Target, the Vibrio transcriptional regulatory protein RstA: MLDSKVSNGKTYQCQHNGVHHNDEELLLDKRTHSVVLNYLPNKKSVQLTSIQFKLLQTLTHHQDQVLSKPFLYETVLKREFTEHDRALDMHMSRMRKRLVHEGVPTDRIQTVHRQGYIFKRSDNQQKN

Starting minibinder: PDEAFDRLAAKYGPESPALARAFEEYARRGLRGYLARVMERVDAASRSGEIEFDEDMASYLLSFQPDLSPEDAAADVILEFQ

Structure prediction before any mutation:
Amino acid sequence: MLDSKVSNGKTYQCQHNGVHHNDEELLLDKRTHSVVLNYLPNKKSVQLTSIQFKLLQTLTHHQDQVLSKPFLYETVLKREFTEHDRALDMHMSRMRKRLVHEGVPTDRIQTVHRQGYIFKRSDNQQKN
Amino acid sequence: PDEAFDRLAAKYGPESPALARAFEEYARRGLRGYLARVMERVDAASRSGEIEFDEDMASYLLSFQPDLSPEDAAADVILEFQ
Repeated sequence: MLDSKVSNGKTYQCQHNGVHHNDEELLLDKRTHSVVLNYLPNKKSVQLTSIQFKLLQTLTHHQDQVLSKPFLYETVLKREFTEHDRALDMHMSRMRKRLVHEGVPTDRIQTVHRQGYIFKRSDNQQKN
Repeated sequence: PDEAFDRLAAKYGPESPALARAFEEYARRGLRGYLARVMERVDAASRSGEIEFDEDMASYLLSFQPDLSPEDAAADVILEFQ
């Protein structure tokens, strides 16, 4: 039963650097800006906003790397980071809440105080 | 146009200083028409009870870049504040 991979088909991916950048538990669908929670029995699909999807895509592409706020502003929000701009923190908080509400563990997306955000590999991918 | 923008600013600005600042910022950037088109749809959804505003609305509105159409921006707001 492992393989019902079809939840939507294809989740890619990135480019080089390790041939397996896709997170096996969160399968992103760029066409619909959604993510399939592949570890759940029902393979639920969660719709994200355009910005939330791009944030998640960027974070999962750099799994286990702390992404700075300036980097995320330029890459996702398309503007320079300033200290009074709370848009990134707001989008991250709301995206995390939406994912956690649907069962994503709270530690998959972590805030690195005063630096930025990191998407961590799940324990299943590390141990199992 | 500007009339829709002014009406929406008058409606939402008193609700929140942050919203008032968001309307002012869009005006300062020459994007009154953009925000008016977003907020006309958002306002309709709010009036029908489909969404409710919270403290993050102003920051959310200030997150949109010009390459996101006002229709897509409004859909994002509606999805997020449902």

All structures and binding effects described here were computed rather than measured.

## Step 1: S59L and Q65D

Swapping in S59L and Q65D gave a stronger predicted binder, and both mutations entered the baseline. On binder helix 4, S59 had only grazed target A87 and M90, whereas L59 packed against R86 and M90. In the following loop, D65 made less contact with target K78 than Q65 had. Binder Y60 also gained packing against target T49, while binder D54 lost its salt bridge to target R94. Leucine's added nonpolar contact may explain the gain, but neither mutation was tested alone.

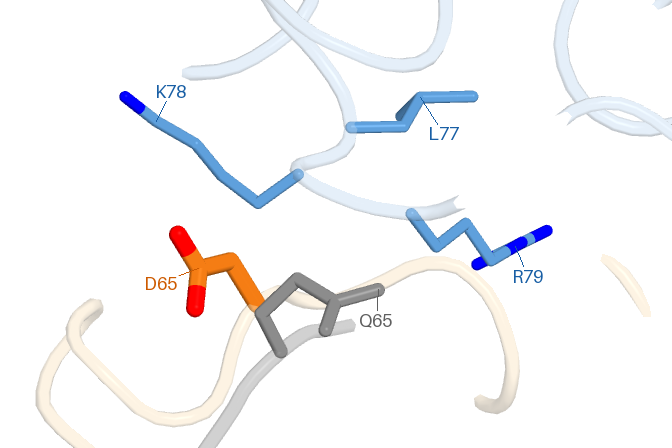
Q65D near target L77, K78 and R79, with the old side chain in gray, the new one in orange and target residues in blue. The close-ups each come from a single predicted structure, whose polar contacts are dashed; only those that persist from model to model count as bonds in the text.

## Step 2: S63L

With S63L in place, predicted binding was far weaker than for the baseline. S63, on binder helix 4, had rested against target H91 and hydrogen-bonded to it. The variant could not be placed reliably on the target, perhaps because leucine adds bulk and has no hydroxyl to keep that bond.

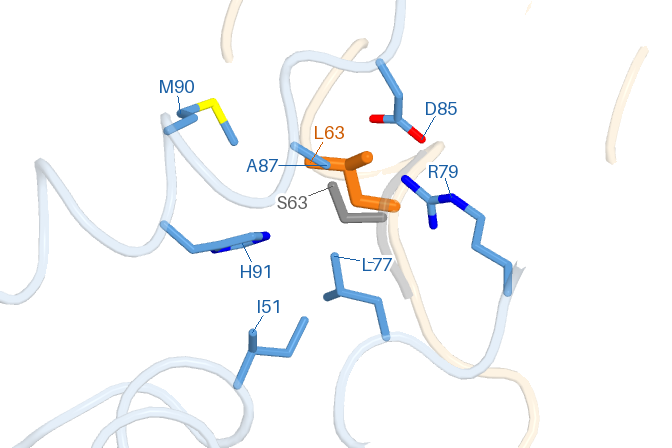
S63L, with target residues including A87, M90 and H91.

## Step 3: S63Y

S63Y likely disfavored complex formation by a wide margin, and no dependable complex emerged. Tyrosine has a hydroxyl, but carries it at the far end of a large ring, probably out of position for serine's bond to target H91.

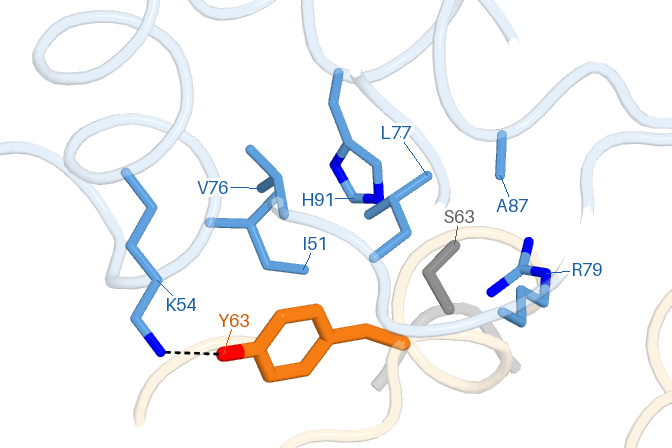
S63Y, with target residues including I51, L77 and H91.

## Step 4: S63D

Relative to the baseline, S63D made the predicted interaction weaker, and its contacts were uncertain. Aspartate cost less than leucine or tyrosine, which suggested that a short polar side chain was easier to accommodate beside target H91. The smaller, uncharged serine stayed.

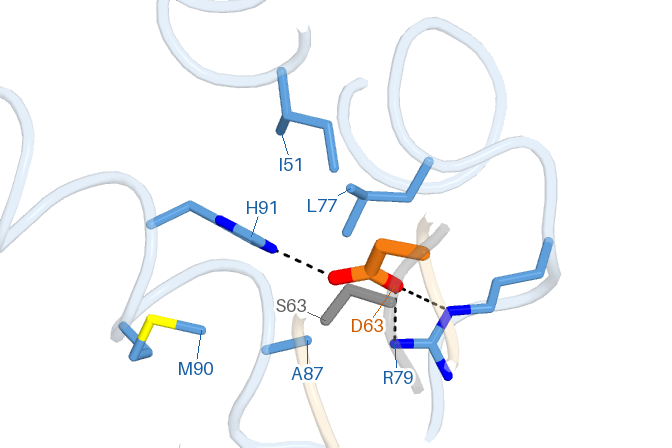
S63D, with target residues including R79, M90 and H91.

## Step 5: L59V

Swapping in L59V left predicted binding about level with the baseline. Valine kept the contact with target M90 and leaned on A87 instead of R86, so either aliphatic side chain seemed to serve this patch. L59 was retained.

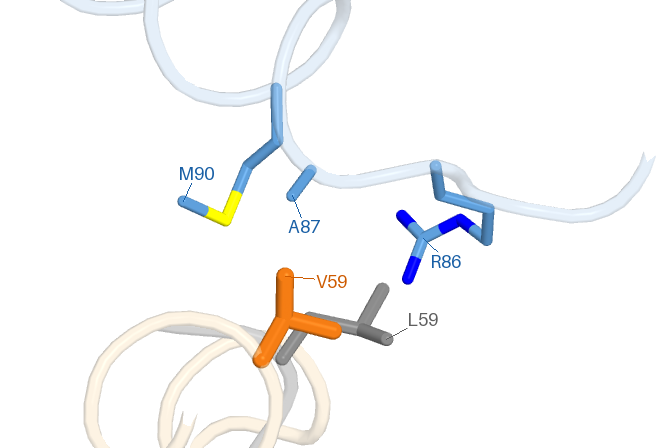
L59V beside target R86, A87 and M90.

## Step 6: L59F

With L59F in place, computed binding was weaker than for the baseline. Leucine had fitted against target R86 and M90, but the phenylalanine variant had no well-defined binding mode. Hydrophobicity alone appeared insufficient, and the larger, rigid ring may have fitted poorly.

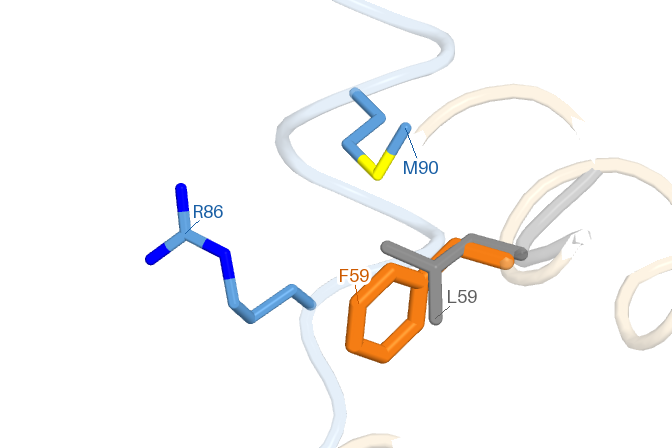
L59F beside target R86 and M90.

## Step 7: Y60S and L62F

Together, Y60S and L62F likely disfavored complex formation. On binder helix 4, Y60 had hydrogen-bonded to target T49 and packed against T49, M90 and H91, while the backbone of binder L62 bonded to target R79. Serine could hardly span the surface that tyrosine covered, but the new geometry was uncertain and the mutations' effects could not be separated.

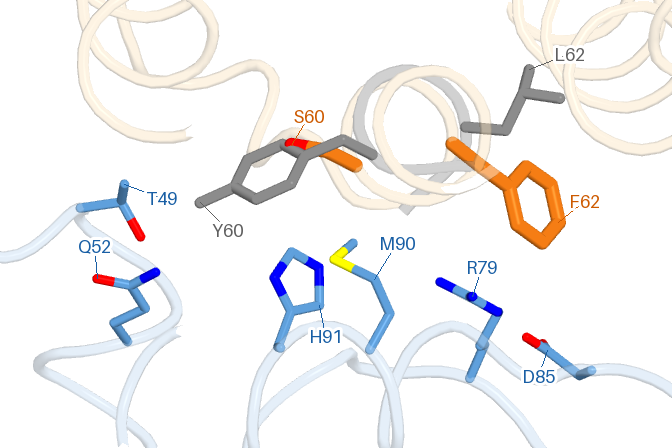
Y60S and L62F, with target residues including T49, R79, M90 and H91.

## Step 8: D56Q

Relative to the baseline, D56Q weakened the modelled interaction. D56, on binder helix 4, had lain against target R94 and formed a salt bridge with it. No reliable structure of the new complex was obtained, but neutral glutamine cannot supply that charge pairing, a plausible reason for the loss.

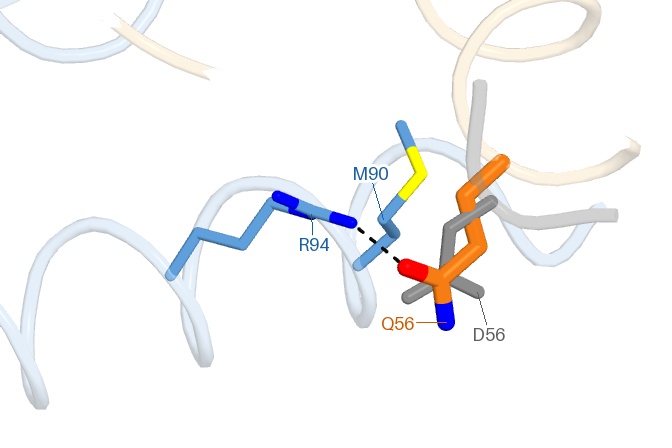
D56Q beside target M90 and R94.

## Step 9: L59S and E80M

Swapping in L59S and E80M produced a weaker predicted binder whose placement was unclear. E80, on binder helix 5, had formed salt bridges with target R94 and R98, hydrogen-bonded to Q52 and touched T49. Methionine removed that carboxylate, while L59S removed the leucine that covered target R86 and M90. Either loss could have mattered.

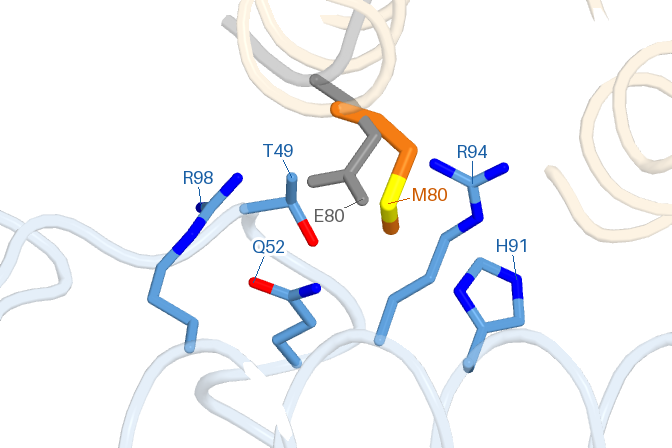
E80M, with target residues including Q52, R94 and R98.

## Step 10: F64L and D76L

With F64L and D76L in place, predicted binding fell far below the baseline. Binder loop residue F64 had packed against target I51. D76, on binder helix 5, had sat against target T49 and S50, hydrogen-bonding to both the backbone and side chain of S50. A leucine side chain cannot make those bonds, although this pair, which gave no trustworthy complex, did not reveal each mutation's share.

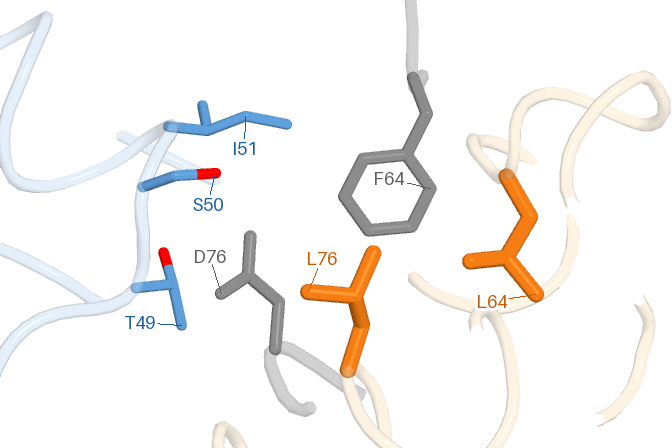
D76L and F64L beside target T49, S50 and I51.

## Step 11: F81N

F81N likely disfavored complex formation. F81, on binder helix 5, had rested on target R94, whereas asparagine found no lasting contact. Binder Y60 also lost its packing against target T49. An aromatic ring can lie along an arginine side chain, so R94 seemed to offer a packing surface as well as a charge.

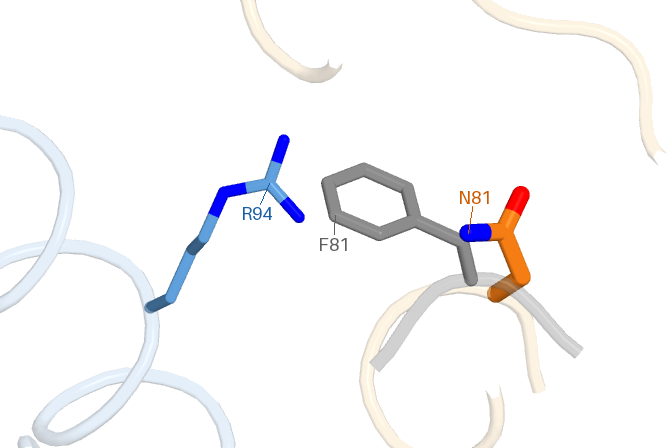
F81N beside target R94.

## Step 12: D76H

Relative to the baseline, D76H made the computed interaction much weaker, leaving the bound arrangement unresolved. This mutation isolated binder position 76. Histidine can form hydrogen bonds, but its ring probably could not reproduce the way the compact carboxylate engaged the backbone and hydroxyl of target S50.

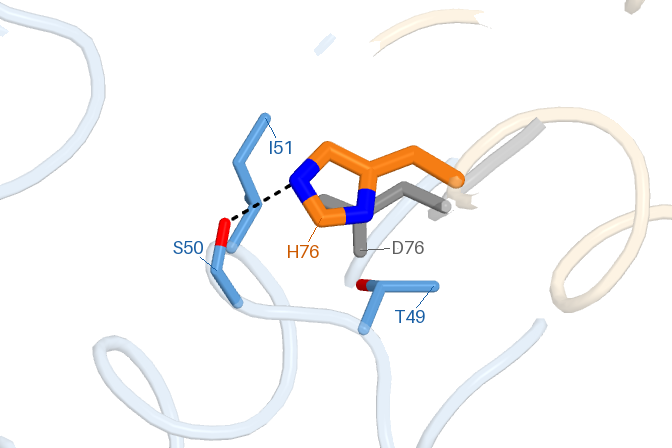
D76H beside target T49, S50 and I51.

## Step 13: G13A

Swapping in G13A yielded a stronger predicted binder, which became the baseline. Position 13, on binder helix 1, made no steady contact with the target before or after, so contacts did not explain the gain. Alanine favors helices more than glycine does and may have steadied the binder's fold.

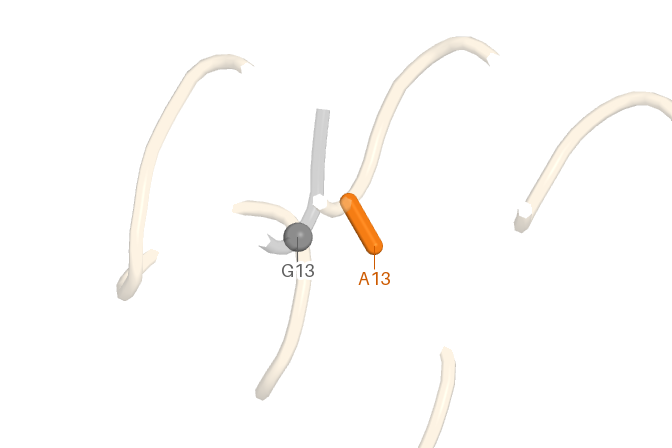
G13A, with the old binder laid onto the new pose and no target residue close enough to be drawn.

## Step 14: L68F

With L68F in place, modelled binding was stronger than for the baseline, and the mutation was carried forward. This binder loop position packed against target S50 with either side chain. As no new partner appeared, the larger ring may simply have filled the space better or supported the loop.

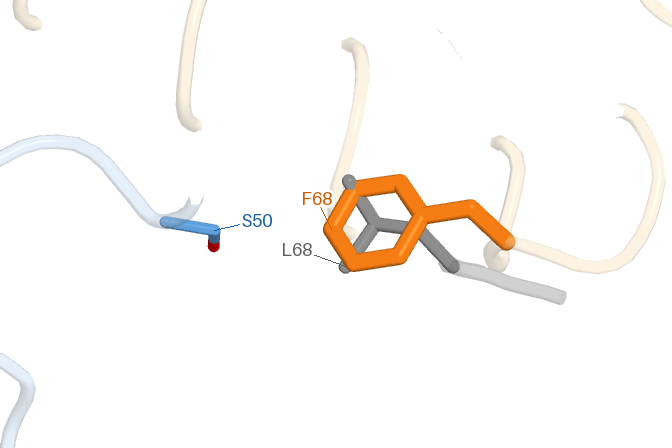
L68F beside target S50.

## Step 15: L62F and F68L

L62F with F68L likely disfavored complex formation strongly. Binder F62 kept the backbone hydrogen bond to target R79, but the restored L68 only brushed target S50. Binder Y60 lost its hydrogen bond and packing with target T49 and gained contact with R94, while binder D56 lost contact with target M90. The interface thus appeared to shift. Undoing step 14 probably contributed, but the effect of L62F alone remained unknown.

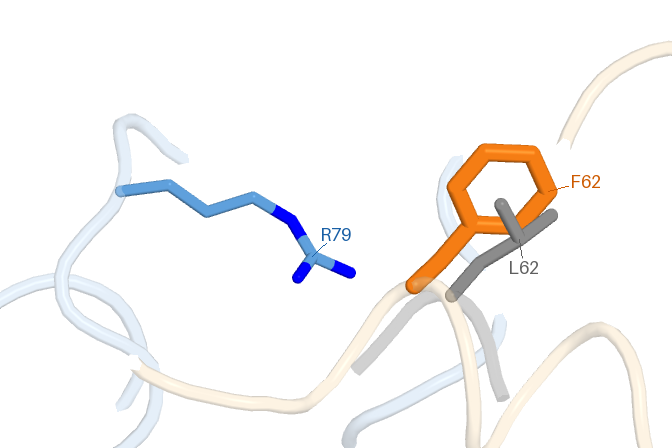
L62F beside target R79.

## Step 16: L59F and F81W

Relative to the baseline, L59F and F81W made the predicted interaction far weaker, with no convincing placement on the target. Both enlarged a packing side chain: binder L59 had met target R86 and M90, and binder F81 had met target R94. L59F had already been unfavorable in step 6. Tryptophan may have added to the penalty, but was never tried alone.

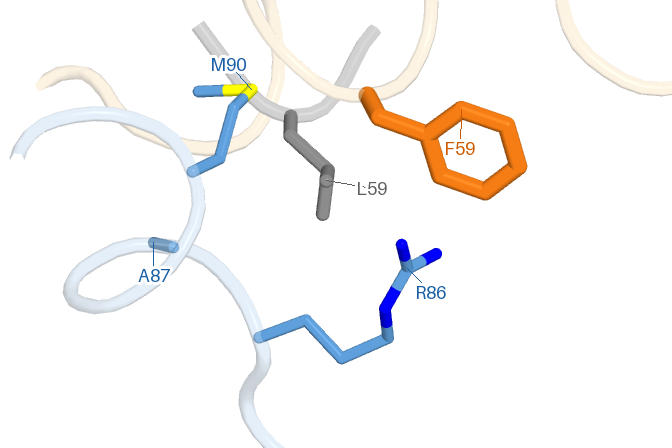
L59F beside target R86, A87 and M90.

## Step 17: L59W

Swapping in L59W left a much weaker predicted binder. Tryptophan lay against target D85, R86 and A87 but gave up M90, which both leucine and valine had reached. Binder Y60 also lost contact with target I51, as did binder D65 with target K78. The indole seemed too large to fit without disturbing other parts of the interface.

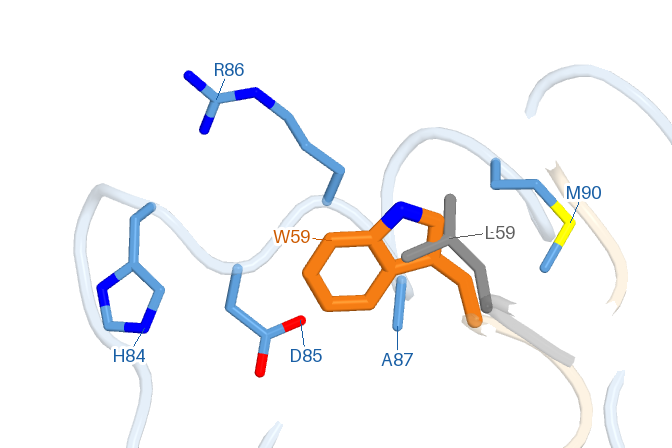
L59W, with target residues including D85, R86, A87 and M90.

## Step 18: D76I

With D76I in place, expected binding was far weaker than for the baseline. The new contacts could not be established, but isoleucine's nonpolar side chain could not replace aspartate's hydrogen bonds to target S50. As with histidine, the result pointed to a specific need for the small carboxylate.

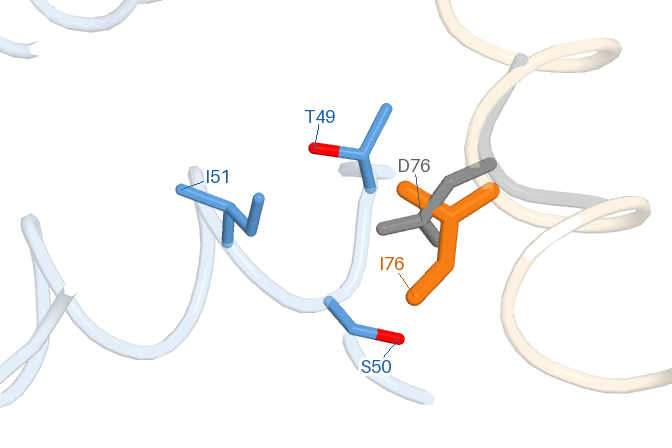
D76I, with the variant laid onto the earlier design's pose beside target T49, S50 and I51.

## Step 19: D56E

D56E likely disfavored complex formation. Glutamate kept both the packing against target M90 and R94 and the salt bridge to R94, so the contacts did not account for the drop. Its longer, more flexible side chain may have been costlier to hold in place. Taken with D56Q, this suggested that length mattered here, possibly alongside charge.

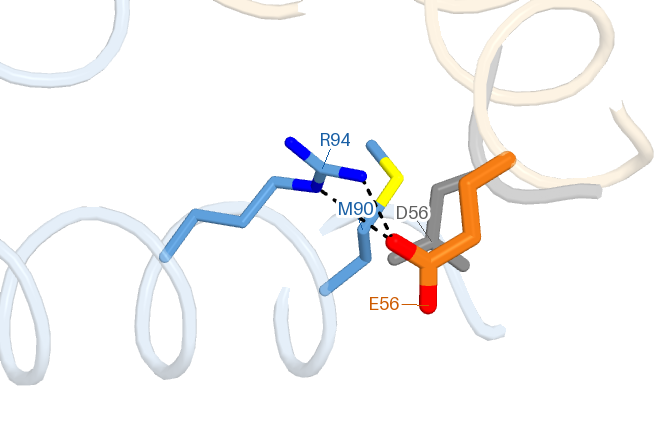
D56E beside target M90 and R94.

## The resulting design

The best design carried S59L, Q65D, G13A and L68F, and was predicted to bind far more strongly than the start, with a confidently modelled interface.

Its sequence: PDEAFDRLAAKYAPESPALARAFEEYARRGLRGYLARVMERVDAASRSGEIEFDEDMALYLLSFDPDFSPEDAAADVILEFQ

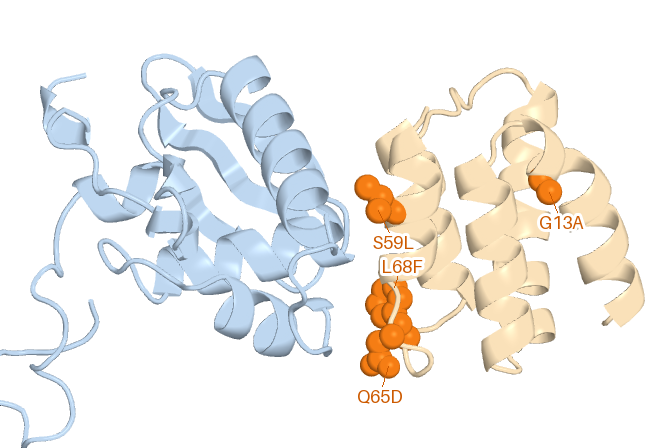
The whole final complex, with the target in pale blue, the binder in pale orange and side chains that differ from the start as orange spheres.

## What RstA wants from a binder

The predictions favored short polar side chains at the most sensitive binder positions: D76 against target S50, and S63 against target H91. Around target R94 they favored acidic and aromatic partners, with binder D54, D56 and E80 forming salt bridges in the best design and F81 providing packing. Aspartate was preferred to glutamate or glutamine at position 56.

Target M90 was best served by leucine or valine at binder position 59, next to Y60, which also reached target T49, I51 and H91. Binder F64 covered target I51, though neither it nor Y60 was mutated alone. Phenylalanine was favored at binder position 68, as was alanine at position 13, away from the interface.

The predictions argued against aromatic rings at binder position 59, larger side chains at 63, asparagine at 81, and giving up the aspartate at 56 or 76.